# Side-chain changes in a nanobody designed against a Vibrio DUF952 domain-containing protein

Target, a DUF952 domain-containing protein from Vibrio: MLYHLLTKDDYRKYESTEYYKPASFKNDGFIHLAYKEQVQKILDCFFVGVNEVYLLEIDINAVAQSLKDEPPAGIVDNGVLYPHLYSPLWKQAVVKTIRLVTDSAGALKANL

Starting binder, a 122-residue nanobody (VHH): QVQLQESGGGLVQAGGSLRLSCAVSGSISRINLMGWYRQAPGKQREFVASISIGGITYYRDSVKGRFTISRDNAKNTVYLQMNSLKPEDTAVYYCNAVVMRSSSTFNPVGYWGQGTQVTVSS

In silico complex, binder last:
């Protein structure tokens, strides 16, 4: 399974479309995804101060033909590659949506 | 534009210490992840240490206990205190800064400095 992380506002945009593209897609040509084991680090590093995040759980087989494992943006390969999706995200490729809210300590925990 | 300026490299004997600094300037208000990578001649660039804006630190195993990463968010500056240096720490050290272009989706972009030479003699 693959994951895409959205705030509430972007999740509402995702809900309203058959094929979802984040605003960055126009410039990058791909969507930033994550494997299960990468999600918590992304939350801890990049969603600091964010109280609510939506995880789109994506069937890897539904997107495999447009998927590349590449170094994280702006980082030379440190032995950890991240999945990049070189197409819009088809809504039917999303099998589940997980809503995360901060716990009593103010942390977002993915519990995947 | 974003510019990264490293300083603090040099020549030191084994067992010695150096402190690297990297100041980030330009049109940037929030740097999600700052870090250090290194590259020795003929080798791939390798991760050394990083620190998130929230203060979570990550280290390559071979430097744990010897190197300490810290950051000053007011100055957009990251530091690497390198103690108990070994000849195998000899490399060009590169500063890295990763920002989210949007606060709404995971959408990182990275910037690199030009590097600073660290040479540890035996």
């Amino acid at each position: 399974m693959l994951y895409h992380l959205l705030t509430k506002d972007d999740y509402r945009k995702y809900e309203s479309t058959e094929y979802y593209k984040p605003a960055s897609f126009k410039n990058d040509g791909f969507i930033h995804l994550a494997y299960k084991e990468q999600v918590q680090k992304i939350l801890d590093c990049f969603f600091v101060g964010v109280n609510e995040v939506y995880l789109l759980e994506i069937d890897i087989n539904a997107v495999a033909q447009s998927l590349k494992d590449e170094p994280p943006a702006g980082i030379v390969d440190n032995g950890v590659l991240y999945p990049h999706l070189y197409s819009p995200l088809w809504k039917q490729a999303v099998v589940k949506t997980i809503r995360l809210v901060t716990d009593s300590a103010g942390a977002l925990k993915a519990n995947l | 534009q974003v510019q990264l300026q490293e300083s603090g490299g040099g020549l030191v004997q084994a067992g010695g210490s150096l402190r690297l600094s990297c100041a980030v300037s330009g049109s940037i208000s929030r740097i999600n992840l700052m870090g250090w990578y290194r590259q020795a001649p003929g080798k791939q660039r390798e991760f050394v240490a990083s620190i998130s804006i929230g203060g979570i630190t990550y280290y390559r195993d071979s430097v744990k206990g010897r190197f300490t990463i810290s950051r000053d968010n007011a100055k957009n500056t990251v530091y690497l205190q390198m103690n108990s240096l070994k000849p195998e720490d000899t490399a060009v050290y590169y500063c890295n800064a990763v920002v989210m272009r949007s606060s709404s989706t995971f959408n990182p972009v990275g910037y690199w400095g030009q590097g600073t030479q660290v040479t540890v003699s035996s």

The target site combined a helical stretch from Lys41 to Phe46, a strand from His4 to Leu6, and nearby helices and loops bearing Asp10, Ser24, Asp28, His32, Phe47 and Ile75. All three of the nanobody's complementarity-determining regions (CDRs) faced it. Residues are numbered sequentially along each chain, not by an antibody scheme.

Every structure and outcome here came from computational prediction, not from laboratory measurement. Each variant changed only the binder and was made from, and compared with, the running best, initially the starting design.

## 1. Asparagine 32 to aspartate and asparagine 107 to aspartate

Changing asparagines 32 and 107 to aspartate appeared beneficial to predicted binding. In CDR1, residue 32 lay against target Phe46 before and after. In CDR3, Asn107 had only rested on target Ser24, whereas Asp107 hydrogen-bonded to Ser24 and His32, despite the like charge of target Asp28 nearby. Binder Thr105 also gained hydrogen bonds to target His4 and the Leu5 backbone, while losing its packing on Asp10.

A carboxylate is a strong hydrogen-bond acceptor, which may have suited this polar patch, but neither change was tested alone. Both were carried forward as the running best.

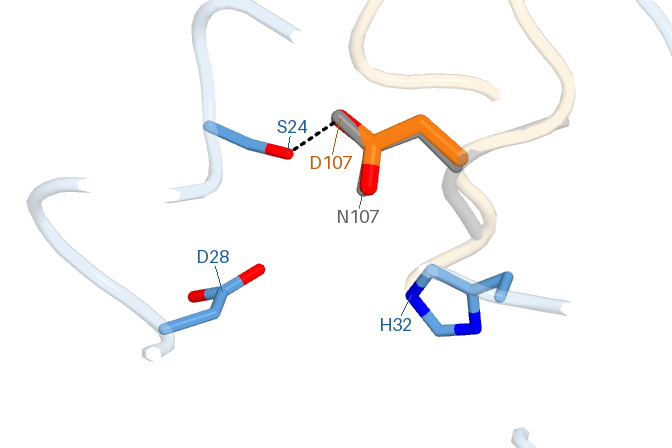
Asparagine 107 to aspartate, with the old side chain in gray, the new one in orange, and target Ser24, Asp28 and His32 in blue. Each close-up shows one of several predicted models, with close polar atoms joined by dashes; the text follows the consensus of the predictions, so the two can differ.

## 2. Valine 98 to isoleucine and valine 109 to alanine

Changing valine 98 to isoleucine and valine 109 to alanine greatly weakened predicted binding. Within CDR3, Val98 had sat against target Phe46 and Ile75, while Val109 only grazed Ala73. The variant could not be placed reliably on the target. Isoleucine may have crowded a snug hydrophobic contact, although the two effects could not be separated. Neither change was kept.

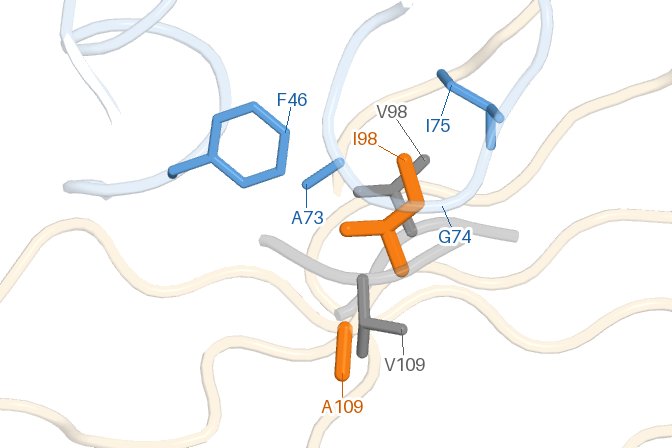
Valine 98 to isoleucine and valine 109 to alanine, with target Phe46, Ala73, Gly74 and Ile75.

## 3. Serine 103 to tyrosine and threonine 105 to isoleucine

The binder was modified by changing serine 103 to tyrosine and threonine 105 to isoleucine, and its predicted affinity fell. Tyr103, like the serine, made only marginal contact with target Thr7. Ile105 packed against target Leu6, Asp10 and Pro22, but lacked the threonine's hydrogen bonds to His4 and the Leu5 backbone. Losing that hydroxyl was a plausible cause, though the tyrosine may have contributed. Both changes were discarded.

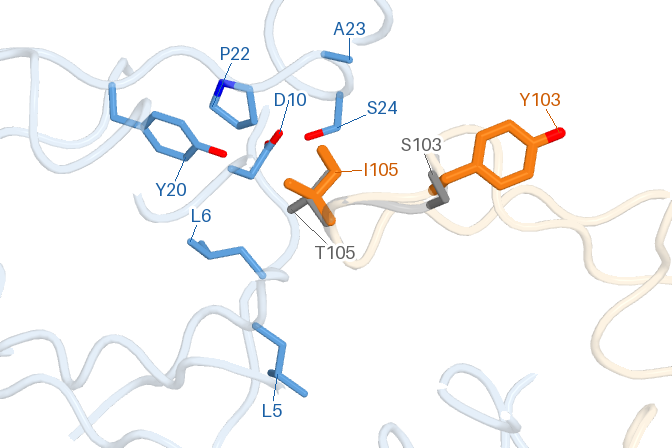
Threonine 105 to isoleucine and serine 103 to tyrosine, with target residues including Leu5, Leu6, Asp10 and Pro22.

## 4. Valine 109 to alanine

The bottom line on valine 109 to alanine alone was poorer predicted binding. The light contact with target Ala73 disappeared, as did the hydrogen bond from binder Thr105 to target His4, suggesting that the valine helped position CDR3. The loss was smaller than in variant 2, implying that isoleucine 98 had added to the damage there. Val109 was retained.

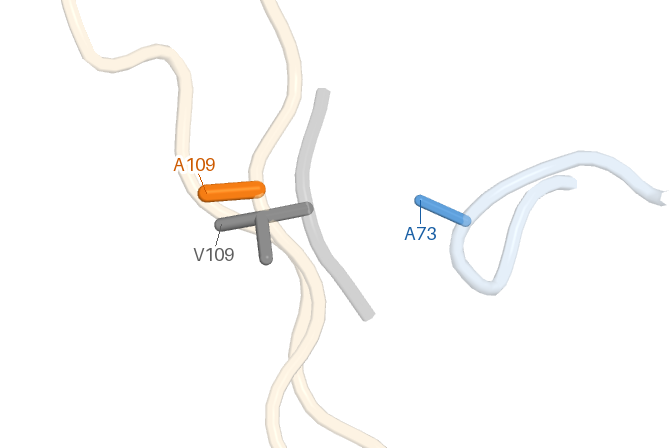
Valine 109 to alanine, with target Ala73.

## 5. Threonine 105 to isoleucine and phenylalanine 106 to serine

Threonine 105 to isoleucine was evaluated with phenylalanine 106 to serine, and the variant was predicted to bind far more loosely than the running best. No dependable binding pose emerged. Phe106 had nestled among target His32, Ile42, Phe46 and Phe47, with its backbone hydrogen-bonded to that of Leu5. Serine would leave this largely hydrophobic pocket empty, probably compounding the loss of the Thr105 hydroxyl. The pair was dropped.

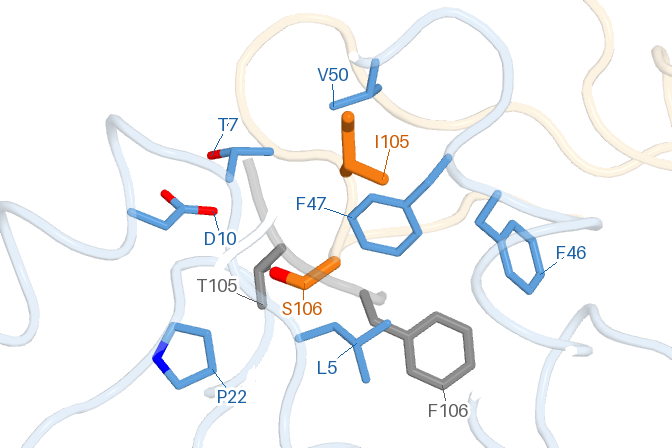
Phenylalanine 106 to serine and threonine 105 to isoleucine, with target residues including Leu5, Asp10, Phe46 and Phe47.

## 6. Proline 108 to glutamate and valine 109 to histidine

Changing proline 108 to glutamate and valine 109 to histidine appeared strongly detrimental to predicted binding. Pro108 had lain against target His32 and Ala73, with Val109 brushing Ala73, and the variant's placement was uncertain. Larger polar side chains may have fitted this surface poorly, and removing proline may have loosened CDR3. Neither change was adopted.

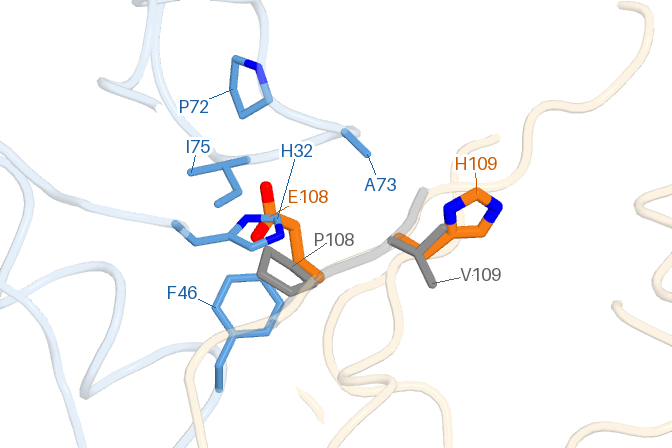
Proline 108 to glutamate and valine 109 to histidine, with target His32, Phe46, Pro72, Ala73 and Ile75.

## 7. Serine 52 to aspartate

Changing serine 52 to aspartate sharply weakened predicted binding. This small CDR2 residue had rested on target Cys45, and with aspartate no reliable complex was obtained. A carboxylate there might have been partly buried and repelled by neighbouring target Asp44. The serine stayed.

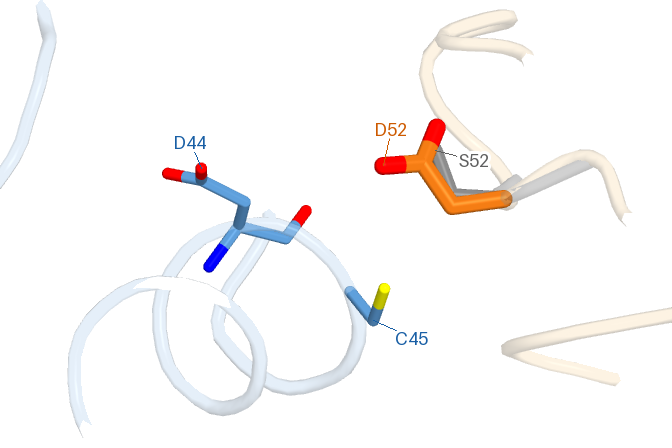
Serine 52 to aspartate, laid onto the earlier design's pose, with target Asp44 and Cys45.

## 8. Serine 52 to proline and valine 109 to alanine

With serine 52 changed to proline and valine 109 to alanine, predicted affinity fell. Pro52 preserved the packing on target Cys45, but Ala109 had no stable contact. Binder Thr105 lost its hydrogen bonds to target His4 and Leu5, and binder Phe106 lost its backbone bond to Leu5. Because the alanine was unfavorable alone, the proline's own effect remained unclear, although this uncharged residue seemed less disruptive than aspartate. Neither change was kept.

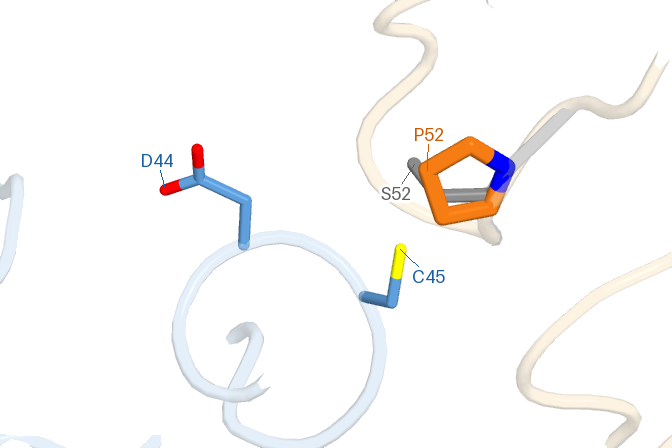
Serine 52 to proline, with target Asp44 and Cys45.

## 9. Tyrosine 58 to glutamine

For tyrosine 58 to glutamine, the result was poorer predicted binding. The CDR2 tyrosine had covered target Lys41 and Cys45. Glutamine instead hydrogen-bonded to Lys41, and binder framework residue Tyr37 came to rest on target Val76. These new contacts apparently did not replace the broad packing of an aromatic ring, and Tyr58 was retained.

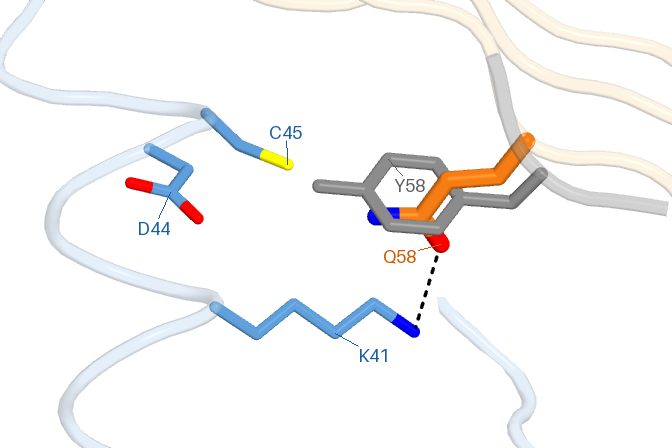
Tyrosine 58 to glutamine, with target Lys41, Asp44 and Cys45.

## 10. Valine 98 to proline

Valine 98 to proline gave a variant expected to bind much more loosely than the running best. The valine's contacts with target Phe46 and Ile75 gave way to an uncertain pose. Proline lacks a backbone NH and suits strands poorly, so it may have distorted the base of CDR3 as well as the packing. It was discarded.

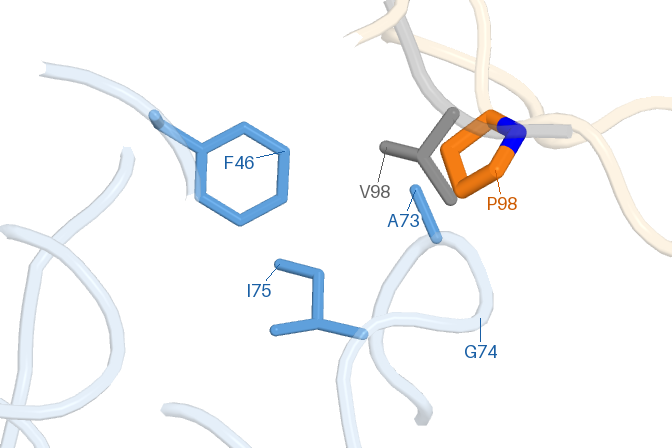
Valine 98 to proline, laid onto the earlier design's pose, with target Phe46, Ala73, Gly74 and Ile75.

## 11. Aspartate 107 to leucine and proline 108 to histidine

Changing aspartate 107 to leucine and proline 108 to histidine appeared highly detrimental to predicted binding, leaving no trustworthy arrangement of the two chains. Leucine could not reproduce the aspartate's hydrogen bonds to target Ser24 and His32, and histidine put a bulkier ring where proline had met His32 and Ala73. Either could have been responsible, and both were dropped.

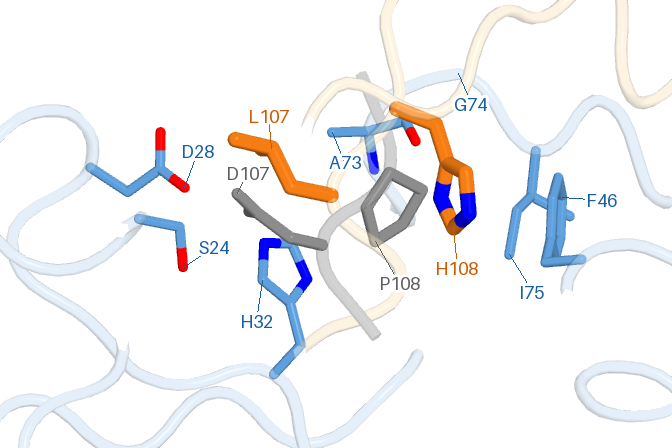
Proline 108 to histidine and aspartate 107 to leucine, with target residues including Ser24, Asp28, His32 and Ala73.

## 12. Phenylalanine 106 to arginine

Changing phenylalanine 106 to arginine severely weakened predicted binding, and the binder's position could not be established. Arginine is large, but would bring a positive charge into the pocket lined by target His32, Ile42, Phe46 and Phe47, with no acidic partner among them. Bulk alone therefore seemed insufficient, and the change was not kept.

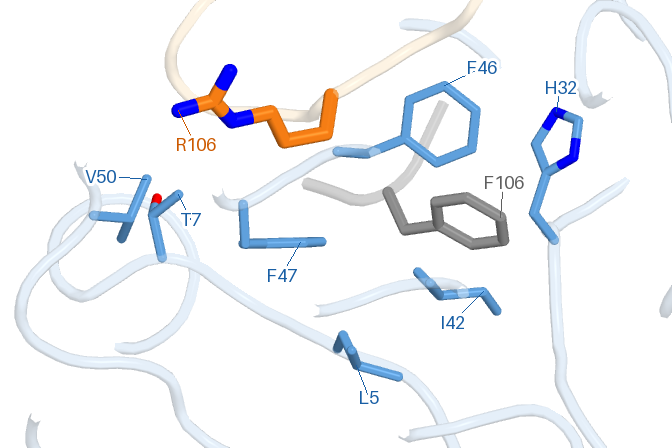
Phenylalanine 106 to arginine, with target residues including His32, Ile42, Phe46 and Phe47.

## 13. Arginine 30 to asparagine

When arginine 30 was changed to asparagine, modelled affinity fell. The CDR1 arginine had hydrogen-bonded to the backbone of target Val48, whereas asparagine made no lasting contact. It can also donate hydrogen bonds but was probably too short to reach. Arg30 remained.

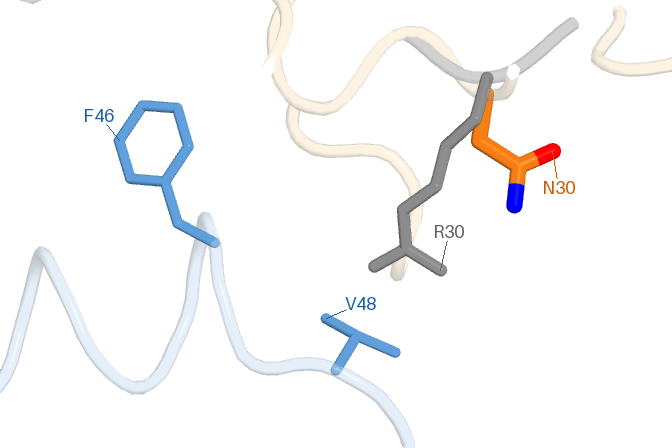
Arginine 30 to asparagine, with target Phe46 and Val48.

## 14. Proline 108 to leucine

The outcome of proline 108 to leucine was much poorer predicted binding. A well-defined pose was lost, even though a hydrophobic residue had replaced the proline that lay on target His32 and Ala73. Together with the paired changes to glutamate and histidine, this suggested that proline's compact shape or backbone restraint mattered more than hydrophobicity. Pro108 was kept.

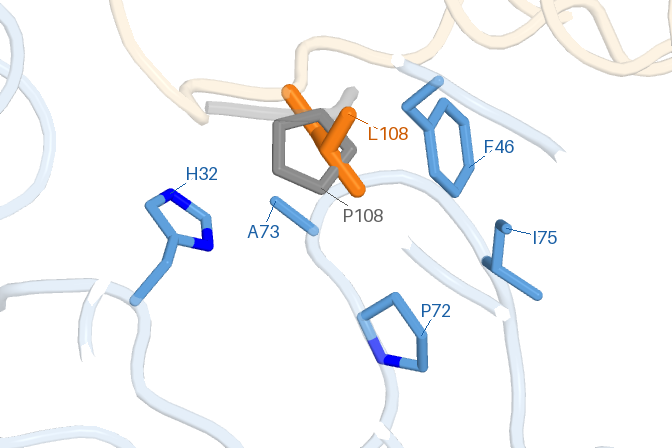
Proline 108 to leucine, with target His32, Phe46, Pro72, Ala73 and Ile75.

## 15. Arginine 30 to lysine and serine 104 to tyrosine

Arginine 30 to lysine was evaluated with serine 104 to tyrosine, and the variant was predicted to be a far looser binder than the running best. It had no reliable pose. Ser104 had hydrogen-bonded to target Thr7 through its backbone, and had both bonded to and packed on Asp10, a close fit that tyrosine may have disrupted. Lysine kept the charge at position 30 but not the guanidinium group that could reach target Val48. Their effects were not separated, and neither was adopted.

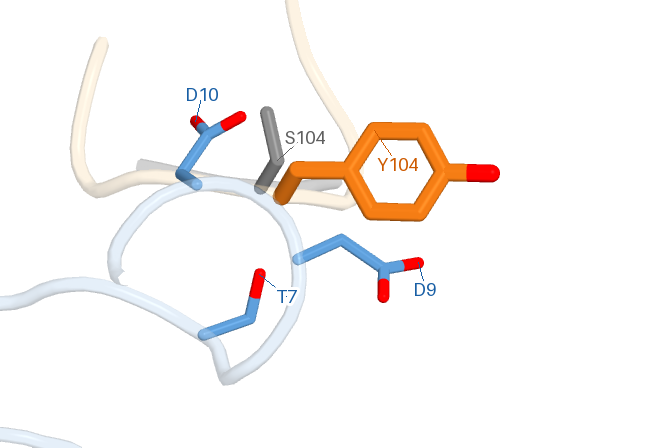
Serine 104 to tyrosine, with target Thr7, Asp9 and Asp10.

## 16. Valine 98 to leucine

Changing valine 98 to leucine appeared detrimental to predicted binding. Leucine still packed on target Phe46 and Ile75, and binder Trp112 gained contact with Ile75, but the backbone bond between binder Phe106 and target Leu5 was lost. The larger side chain may have shifted CDR3, consistent with the crowding suspected for isoleucine. Val98 was retained.

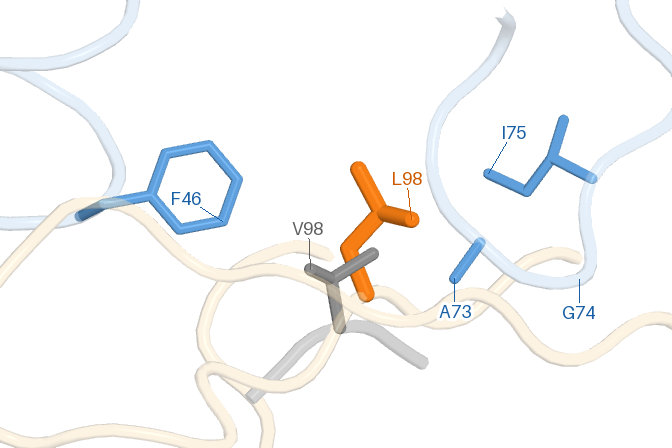
Valine 98 to leucine, with target Phe46, Ala73, Gly74 and Ile75.

## 17. Phenylalanine 106 to tyrosine

Changing phenylalanine 106 to tyrosine greatly improved predicted binding. Tyrosine kept the backbone bond to target Leu5 and the packing on His32, Ile42, Phe46 and Phe47, and additionally packed against Leu5. Binder Ser103 gained a backbone hydrogen bond to target Thr7. Binder Thr105 settled against target Asp10 and Pro22 but lost its bond to the Leu5 backbone.

Unlike serine or arginine, tyrosine preserved the aromatic ring, and it may have filled the pocket more fully. No hydrogen bond to the target was seen for its hydroxyl, so the contacts only partly explained the size of the gain. This variant became the running best.

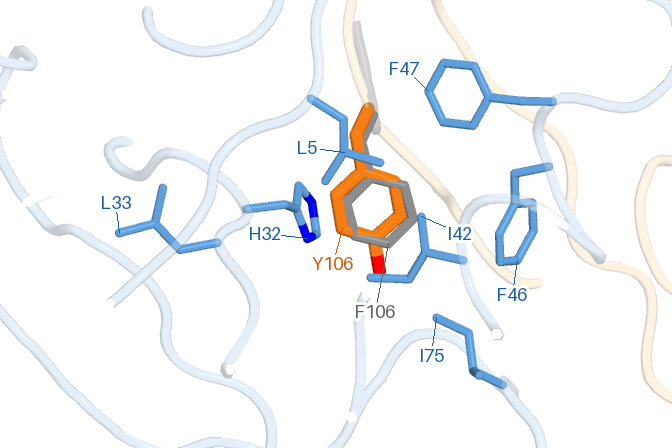
Phenylalanine 106 to tyrosine, with target residues including Leu5, His32, Ile42, Phe46 and Phe47.

## 18. Tyrosine 58 to serine

The binder was modified by changing tyrosine 58 to serine, and its predicted affinity fell. In the running best, the tyrosine had spanned target Lys41, Cys45 and Val76, whereas serine held no consistent contact. As with glutamine, loss of the ring's packing surface was the likely cause. The change was discarded.

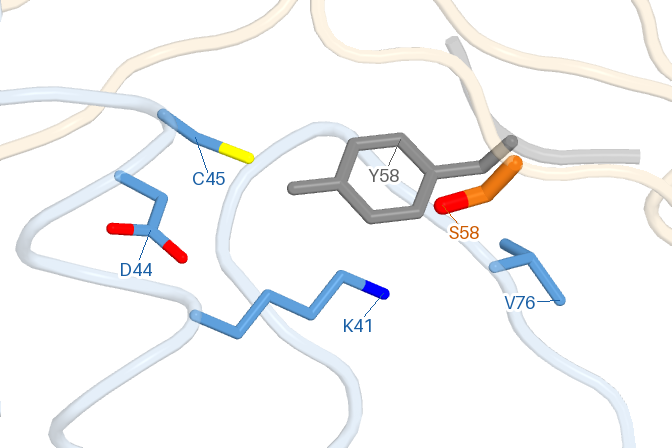
Tyrosine 58 to serine, with target Lys41, Asp44, Cys45 and Val76.

## The final design

The best design overall was variant 17, which carried asparagine 32 to aspartate, asparagine 107 to aspartate and phenylalanine 106 to tyrosine. It was predicted to bind far better than the starting design, with a confidently modelled interface.

Final sequence: QVQLQESGGGLVQAGGSLRLSCAVSGSISRIDLMGWYRQAPGKQREFVASISIGGITYYRDSVKGRFTISRDNAKNTVYLQMNSLKPEDTAVYYCNAVVMRSSSTYDPVGYWGQGTQVTVSS

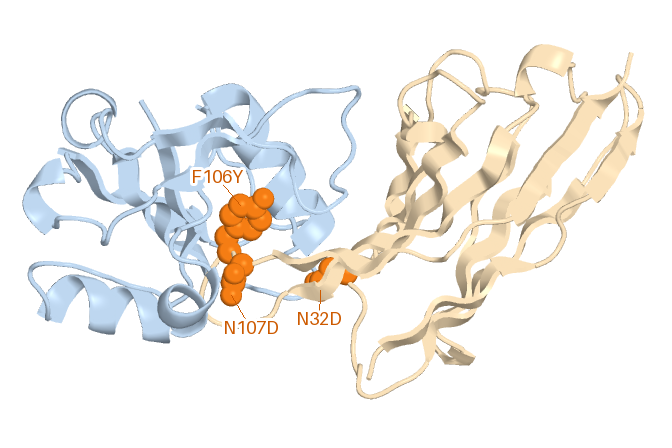
The whole final complex, with the target in pale blue, the binder in pale orange, and the side chains that differ from the start as orange spheres.

## What the predictions favored for this target

The predictions favored a CDR3 anchored by an aromatic residue at binder position 106, preferably tyrosine, in the pocket formed by target Leu5, His32, Ile42, Phe46 and Phe47. Proline at 108 and valine at 98 and 109 appeared to hold this loop in place. Small polar residues accompanied the anchor in the best design, with binder Ser104 bonded to target Thr7 and Asp10, Thr105 to His4, and Asp107 to Ser24. Evidence for these three came only from paired changes.

Outside CDR3, the predictions favored a long hydrogen-bond donor, arginine, at binder position 30, a small uncharged residue at 52, and tyrosine at 58 to cover target Lys41 and Cys45. They disfavored positive charge in the aromatic pocket, negative charge against target Cys45, extra bulk at binder positions 98 and 108, proline at 98, and trimming the side chains at 30, 58 or 109.